Side-chain substitutions in a minibinder against a salmonid ADP-ribosyltransferase

The target was an NAD(P)(+)--arginine ADP-ribosyltransferase from Salmonidae, modeled with this sequence: MNEDKLSEDHIKAICAYTAGDFKIYPVFNQEVRISSTVYRSTFQFHSLHFFLTDALRLLKENQQRCYKTFRRTNMVFLGEVNKIIRFGFFASSSFLKNLTDFGEKSCFNITTCAGADLKSYPVMGDKEQEVLIPPFEMFKITKKEKGQKVLNCETLYYLDSVGLQSNLNCKAV

The starting design was a minibinder of 78 residues: SKYRKYFKSEESIFSFFLNLQVLLVYSGLKNPYEIGDELLSLYEKYVESKSDEDLDAVLDYAFEKGVLKSEEDIIKFQ

The predicted pose of the binder on its target:
């Protein structure tokens, strides 16, 4: 029995995302036109996006309410304490602190409550212990540390979930 | 056009459609896969034509099925 109730389409979406074919995570700023530059058609991209979103919902039904996870990047993020942010598209994170190949410039200590443990569904199995954070989850930056020794990051941001789609105008919060 | 005025660019329409899929997935509606297929079909017609009529058809359907609740949501989910 499929205890997560994932269909073939859900599993394909997770595989496409984790193989990098989907390329939905680099949406910050002006650089990405995902459907026109990466995928063969708009239908393929949007179908994968729909099923990936639904896969996270289904996985989360039988998981902990919230997880503490870590995300490392080589991108410079300029954040301020008390700002409310979201990632925009799906953000990869891990239960593992020290996946250093992903970067050391801006790192994130994340309490995610909509993020779903991908278990062994990713293409690489459970090697990265990946928790995928949906684009609609909102976070408050609660702390910013420079030269953080435990994670060995130039800047470490602490993000706490403040819920799902509460308001797209969250700058006013 | 009923809805074109709410969008500043094709990029904002693209972002809105992604968020519309998220709203549908979490809506609790009985037939989300059928609604999702129709929304995608309508959006693809818009992408091909870029017409106001095809854009309005996407949003009219989303309101009809209860995926969107009010016109304020159009701005909020861009």
């Amino acid at each position: 029995m499929n205890e997560d109730k994932l269909s073939e389409d859900h599993i394909k979406a997770i595989c496409a995302y984790t193989a990098g074919d989907f390329k939905i995570y680099p949406v910050f700023n002006q650089e990405v036109r995902i459907s026109s530059t990466v995928y063969r058609s708009t239908f393929q991209f949007h179908s994968l996006h729909f099923f990936l979103t639904d896969a996270l919902r289904l996985l989360k039904e039988n998981q902990q309410r919230c997880y503490k996870t870590f995300r490392r990047t080589n991108m410079v993020f300029l954040g301020e304490v008390n700002k409310i942010i979201r990632f925009g598209f799906f953000a990869s994170s891990s239960f593992l602190k020290n996946l250093t190949d992903f970067g050391e410039k801006s790192c994130f200590n994340i309490t995610t409550c909509a993020g779903a443990d991908l278990k062994s569904y990713p293409v690489m199995g459970d090697k990265e212990q990946e928790v995928l954070i949906p684009p609609f989850e909102m976070f408050k930056i609660t702390k910013k540390e420079k030269g953080q020794k435990v994670l060995n990051c130039e800047t470490l941001y602490y993000l706490d979930s403040v819920g799902l789609q509460s308001n797209l105008n969250c700058k006013a919060v | 056009s009923k809805y074109r005025k709410y969008f500043k660019s094709e990029e904002s329409i693209f972002s809105f459609f992604l968020n519309l899929q998220v709203l549908l997935v979490y809506s609790g509606l009985k037939n989300p896969y059928e609604i999702g297929d129709e929304l995608l079909s309508l959006y693809e017609k818009y992408v091909e034509s870029k017409s106001d009529e095809d854009l309005d058809a996407v949003l009219d359907y989303a309101f009809e099925k209860g995926v969107l609740k009010s016109e304020e949501d159009i701005i909020k989910f861009q």

The site was largely helical. Target residues F43, F45, F50 and F51 provided aromatic surfaces around H46, S47 and H49. Further along lay T53 and the charged side chains of D54 and R57, while F136 and Q165 belonged to loops. The binder met this surface mainly through helix 1 (F14, F17, L18, Q21, V22, L24, V25 and Y26) and helix 2 (Y33, L40, Y43 and E44), with peripheral contacts from helix 4.

All structures and effects on binding described here were computed, and none was tested by experiment. Each candidate carried substitutions in the binder and was compared with the parent, meaning the best design up to that point.

1. L18->E, in helix 1, brought a large predicted loss. The parent's leucine lay against target F45, H46 and H49, whereas the candidate could not be placed reliably on the target. A carboxylate is costly to strip of water, and this largely aromatic patch probably offered too little in return. The starting design remained the parent.

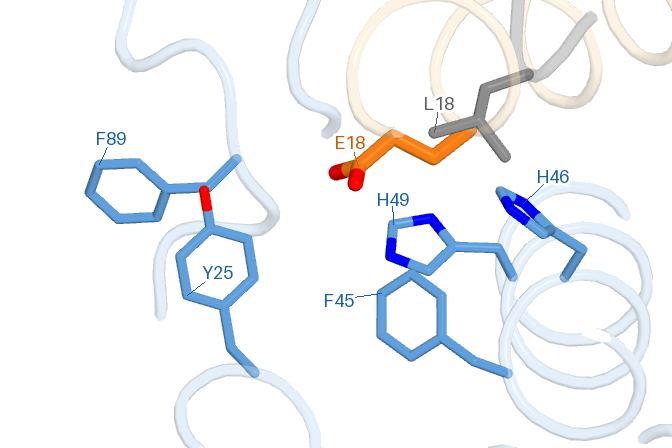
L18->E near target F45, H46 and H49, with the old side chain in gray, the new one in orange and the target's residues in blue. Throughout, dashed lines are the polar contacts of just the one model drawn; the text counts only contacts that most of the models share.

2. Y43->R, in helix 2, underperformed in silico and was not kept. Tyrosine had rested on target T42 and H46. Arginine stayed against H46 and formed a hydrogen bond to it, but the binder shifted. Binder F14 and L18 left target F45, and binder F17 left H46. New contacts, from binder F14 to target Y39 and from the backbone of binder V25 to target R57, apparently did not make up for the disturbed packing.

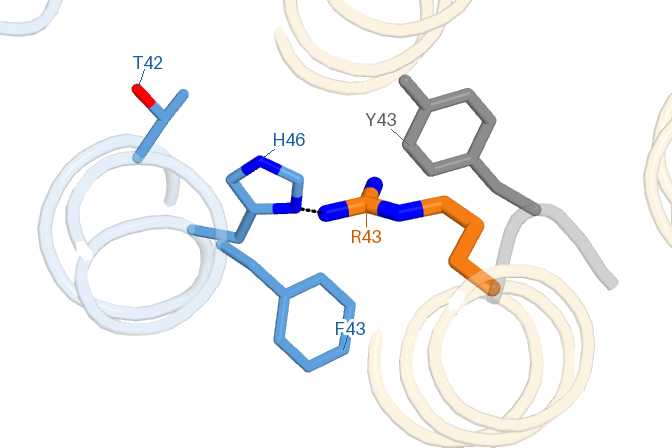
Y43->R, shown with target T42, F43 and H46.

3. L18->I/Y33->R had a strongly negative predicted effect and was discarded. In the parent, L18 of helix 1 touched target F45, H46 and H49. Y33 of helix 2 covered target F50, F51 and D54 and was hydrogen-bonded to D54. The candidate had no dependable binding geometry. Isoleucine branches closer to the backbone than leucine, and arginine, although able to pair with aspartate, lacks a ring to lay against phenylalanines. Either change, or both, could have been responsible.

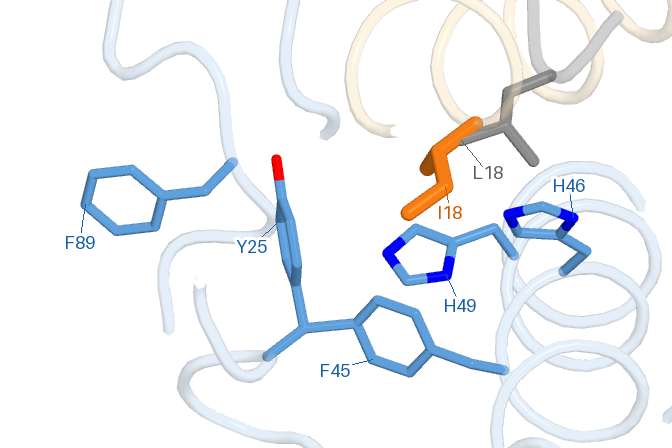
The L18->I substitution beside target F45, H46, H49 and F89.

4. Y26->K, in helix 1, was predicted to be severely damaging, and the parent was retained. Tyrosine had packed against target R57 and F136; with lysine, the position of the binder became uncertain. An aromatic ring can associate favorably with both arginine and phenylalanine. Lysine removed that surface and would have put a positive charge close to R57, a plausible source of repulsion.

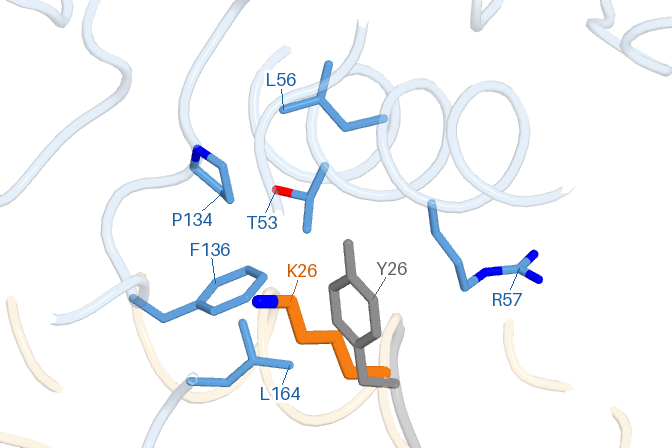
Y26->K, with the variant laid onto the parent's pose near target T53, R57, P134 and F136.

5. V25->T, in helix 1, scored far below the parent and was dropped. Valine had nestled among target F50, T53, D54 and R57, and no convincing complex emerged for its replacement. Threonine has nearly the same shape, with a hydroxyl in place of one methyl group. The result therefore suggested that this position needed a nonpolar surface, even though some of its neighbors were polar or charged.

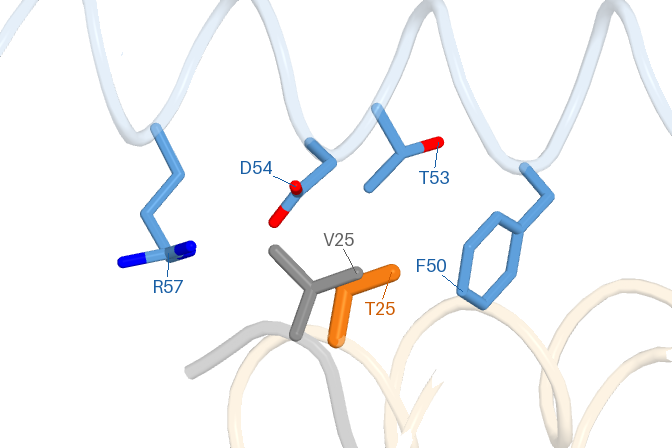
V25->T among target F50, T53, D54 and R57.

6. L40->M, in helix 2, gave a predicted gain. Leucine had contacted target F43 and H46, and methionine preserved those contacts while also reaching S47. Its longer, unbranched side chain presumably followed the surface more closely without sacrificing hydrophobic character. This candidate became the parent, and M40 was carried forward.

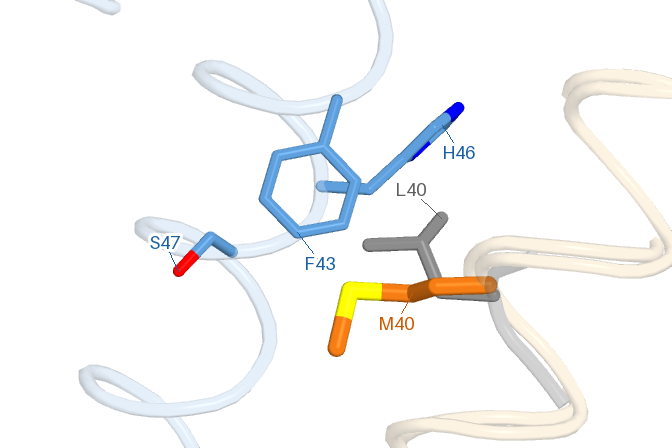
L40->M against target F43, H46 and S47.

7. Y43->R, now made in the M40 parent, underperformed by a wide margin in silico. The helix 2 tyrosine had packed against target H46, and arginine exchanged that packing for a hydrogen bond. Binder F14, F17 and L18 all lost contact with the same histidine. In both backgrounds, then, arginine gained a polar interaction while helix 1 lost packing, which suggested that the tyrosine ring helped to organize the residues around H46. Y43 was retained.

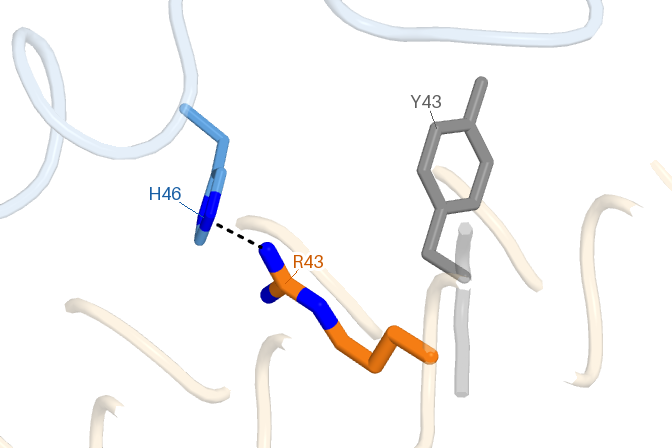
Y43->R next to target H46.

8. For S15->Y, in helix 1, the predicted effect was negative. Serine had only grazed target V32 and F89. The much larger tyrosine reached target P26, and binder Y26 picked up a contact with target L164. These added contacts did not explain the decline, and the parent stayed unchanged.

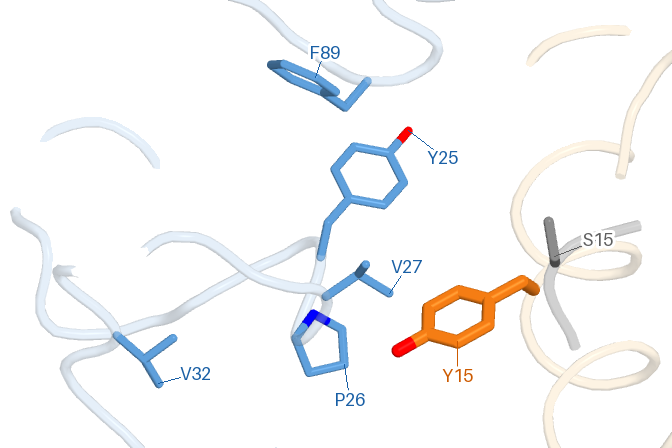
S15->Y, shown with target P26, V32 and F89.

9. Q21->D, in helix 1, led to a large predicted loss and was rejected. Glutamine had formed hydrogen bonds to the backbone of target H46 and to H49, while lying against H46 and F50. Aspartate still bonded to both histidines and touched F50, but the backbone bond was gone and the binder moved. Binder F14 lost target F45 and H46, and binder L18 lost F45, although binder V25 gained a backbone bond to target R57 and binder Y33 reached target H10. Aspartate is shorter, charged and unable to donate a hydrogen bond as an amide does, so it may have found partners only at the expense of the surrounding fit.

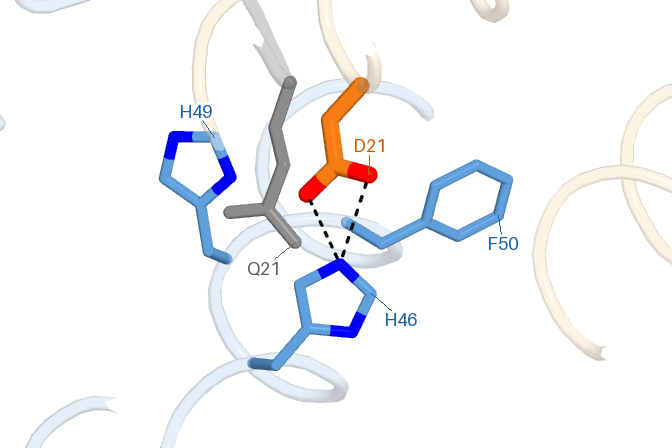
Q21->D with target H46, H49 and F50.

10. M40->Y/D73->N scored well below the parent, which was kept. In helix 2, tyrosine maintained contact with target F43 and H46 and bonded to the F43 backbone, but gave up S47. In helix 4, D73 had been hydrogen-bonded to target N167, whereas asparagine found no lasting partner. The binder shifted, gaining a bond from its V25 backbone to target R57 and losing the contact of its L18 with target H46. The rigid ring at position 40 and the lost bond at position 73 were both possible causes, and they were not tested separately.

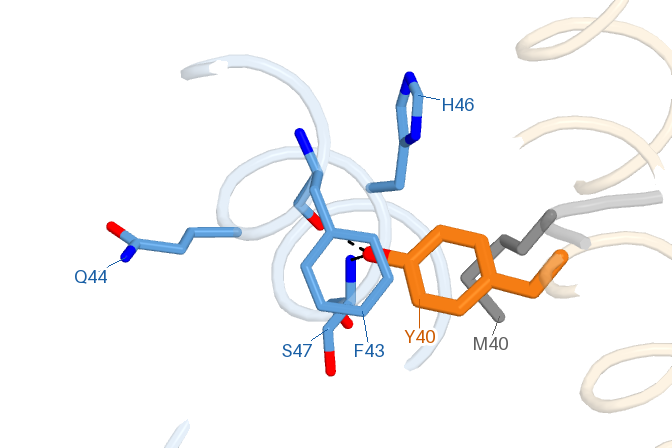
The M40->Y substitution beside target F43, H46 and S47.

11. L18->M, in helix 1, was predicted to be tolerated, with no clear gain or loss. In this parent, leucine touched target F45, H46, H49 and F89. Methionine held on to F45 and H49 and traded the others for I24. Set beside the glutamate result, this suggested that hydrophobic character mattered more here than an exact set of partners. With no advantage to the change, L18 stayed.

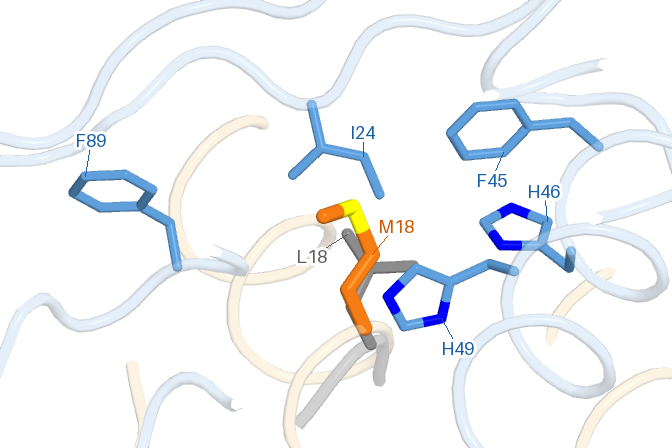
L18->M among target I24, F45, H46, H49 and F89.

12. F14->Y, in helix 1, was predicted to be damaging and was not adopted. Phenylalanine had lain against target I34, F45 and H46, whereas tyrosine packed against R40 instead. The binder was displaced, and its L18 also came away from target F45 and H46. The added hydroxyl may have been difficult to accommodate in the original nonpolar setting, forcing the ring to move.

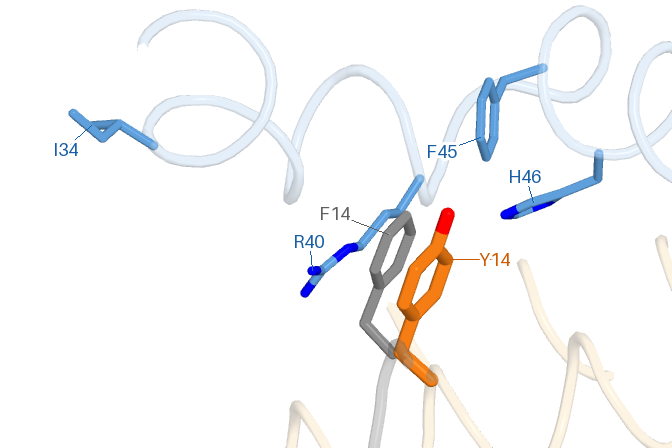
F14->Y, shown with target I34, R40, F45 and H46.

13. G36->L, in helix 2, scored about level with the parent. Glycine had scarcely reached target F50, and leucine packed against it, but the binder changed position. Binder Q21 lost its bond to the backbone of target H46, gaining bonds to the H46 side chain and the F50 backbone as well as packing against H49. Binder L18 lost its packing on target H46, and binder Y33 its packing on target D54. The gains and losses seemed to cancel, and G36 was retained.

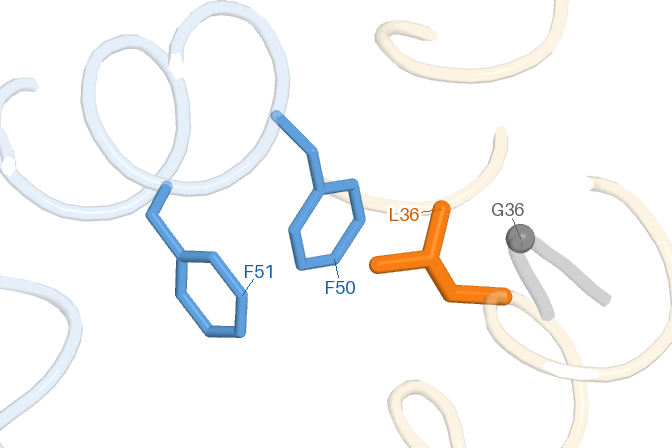
G36->L near target F50 and F51.

14. The predicted effect of F17->Y/Y26->F, both in helix 1, was strongly negative. Locally, little changed: residue 17 still touched target H46, and residue 26 kept target T53, R57 and P134 while adding L168. However, the binder shifted, its L18 left target H46, and its Q21 lost the hydrogen bonds to the H46 backbone and to H49. Disruption of this polar anchor may have accounted for the loss, but it could not be assigned to either substitution alone. Neither was carried forward.

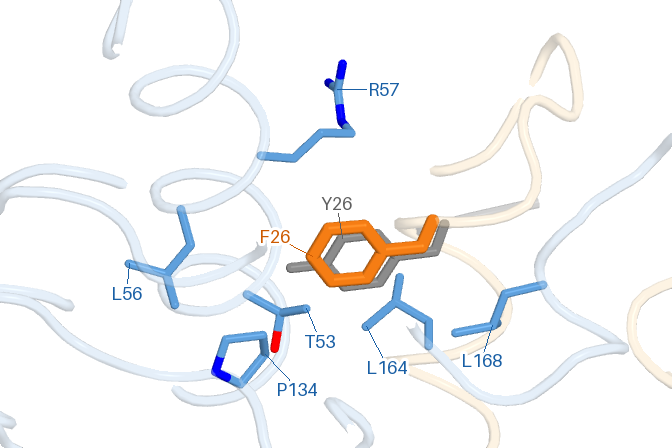
The Y26->F substitution with target T53, R57, P134 and L168.

15. Y33->F, in helix 2, produced a large predicted loss, so the parent stood. Tyrosine had covered target F50, F51 and D54 and formed a hydrogen bond to D54. With phenylalanine, no trustworthy arrangement of the complex was found. Because only the hydroxyl had been removed, its bond to D54 was probably important in fixing the binder's position.

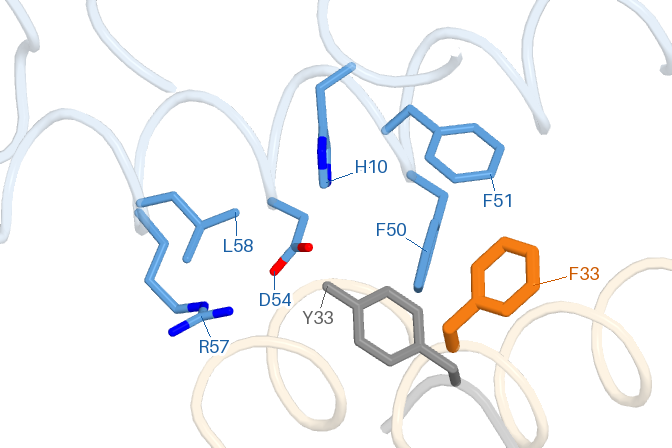
Y33->F beside target H10, F50, F51 and D54.

16. S15->D/P32->K outperformed the parent in silico, and both substitutions were kept. In helix 1, serine had only brushed target V32 and F89, and aspartate made no persistent contact. In helix 2, proline had been at the fringe of target F50, whereas lysine formed a salt bridge with D54, though it also lay close to the like charge of R57. Binder Y33 gained target H10, while binder L18 lost target F45 and binder L23 lost target L168. The salt bridge was a plausible contributor, but neither substitution was tested alone, so the gain belonged to the pair.

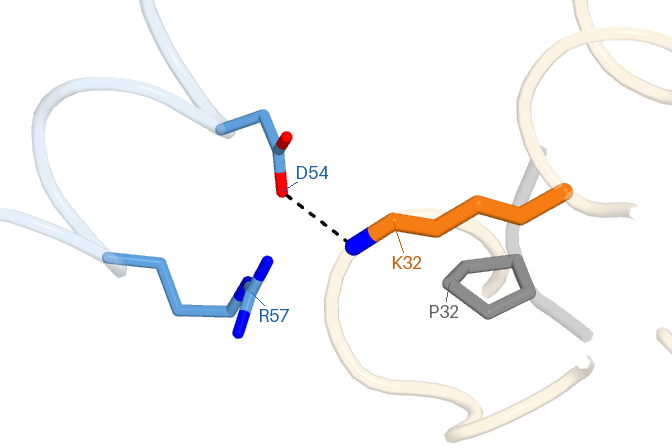
The P32->K substitution with target D54 and R57.

The best design overall carried S15->D/P32->K/L40->M. It had a confidently modeled interface and was predicted to bind far better than the starting design.

Its sequence was: SKYRKYFKSEESIFDFFLNLQVLLVYSGLKNKYEIGDELMSLYEKYVESKSDEDLDAVLDYAFEKGVLKSEEDIIKFQ

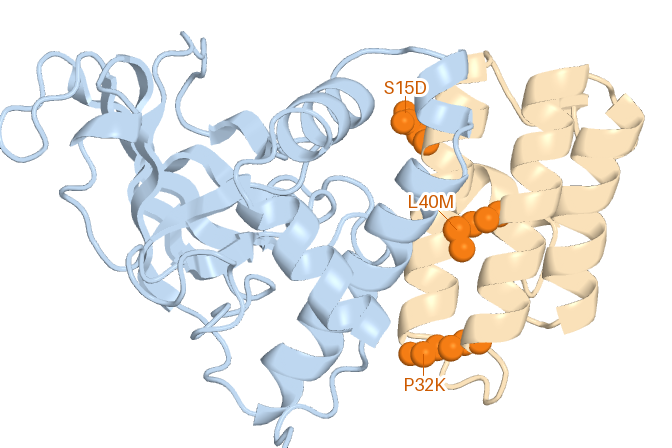
The whole final complex, with the target in pale blue, the binder in pale orange and the side chains that differ from the start as orange spheres.

Taken together, the predictions favored a nonpolar face with a few precisely placed polar groups. Around target F43, F45, H46 and H49, they favored phenylalanine at binder position 14, leucine or methionine at 18, flexible methionine at 40 and tyrosine at 43, with the amide of binder Q21 bonded to the H46 backbone and to H49. Around target F50, D54 and R57, they favored nonpolar valine at binder position 25, an aromatic ring at 26, and tyrosine at 33 with its hydroxyl directed at D54. Binder F17, V22 and L24 completed the modeled packing but were never varied alone. Lysine at 32 was favored in combination with aspartate at 15.

The predictions disfavored acidic residues at binder positions 18 and 21, lysine at 26, arginine at 43, tyrosine at 15, an added hydroxyl at 14 or 25, and removal of the hydroxyl at 33. They gave little reason to pursue an extra contact or hydrogen bond if it displaced the binder from the packing it already had.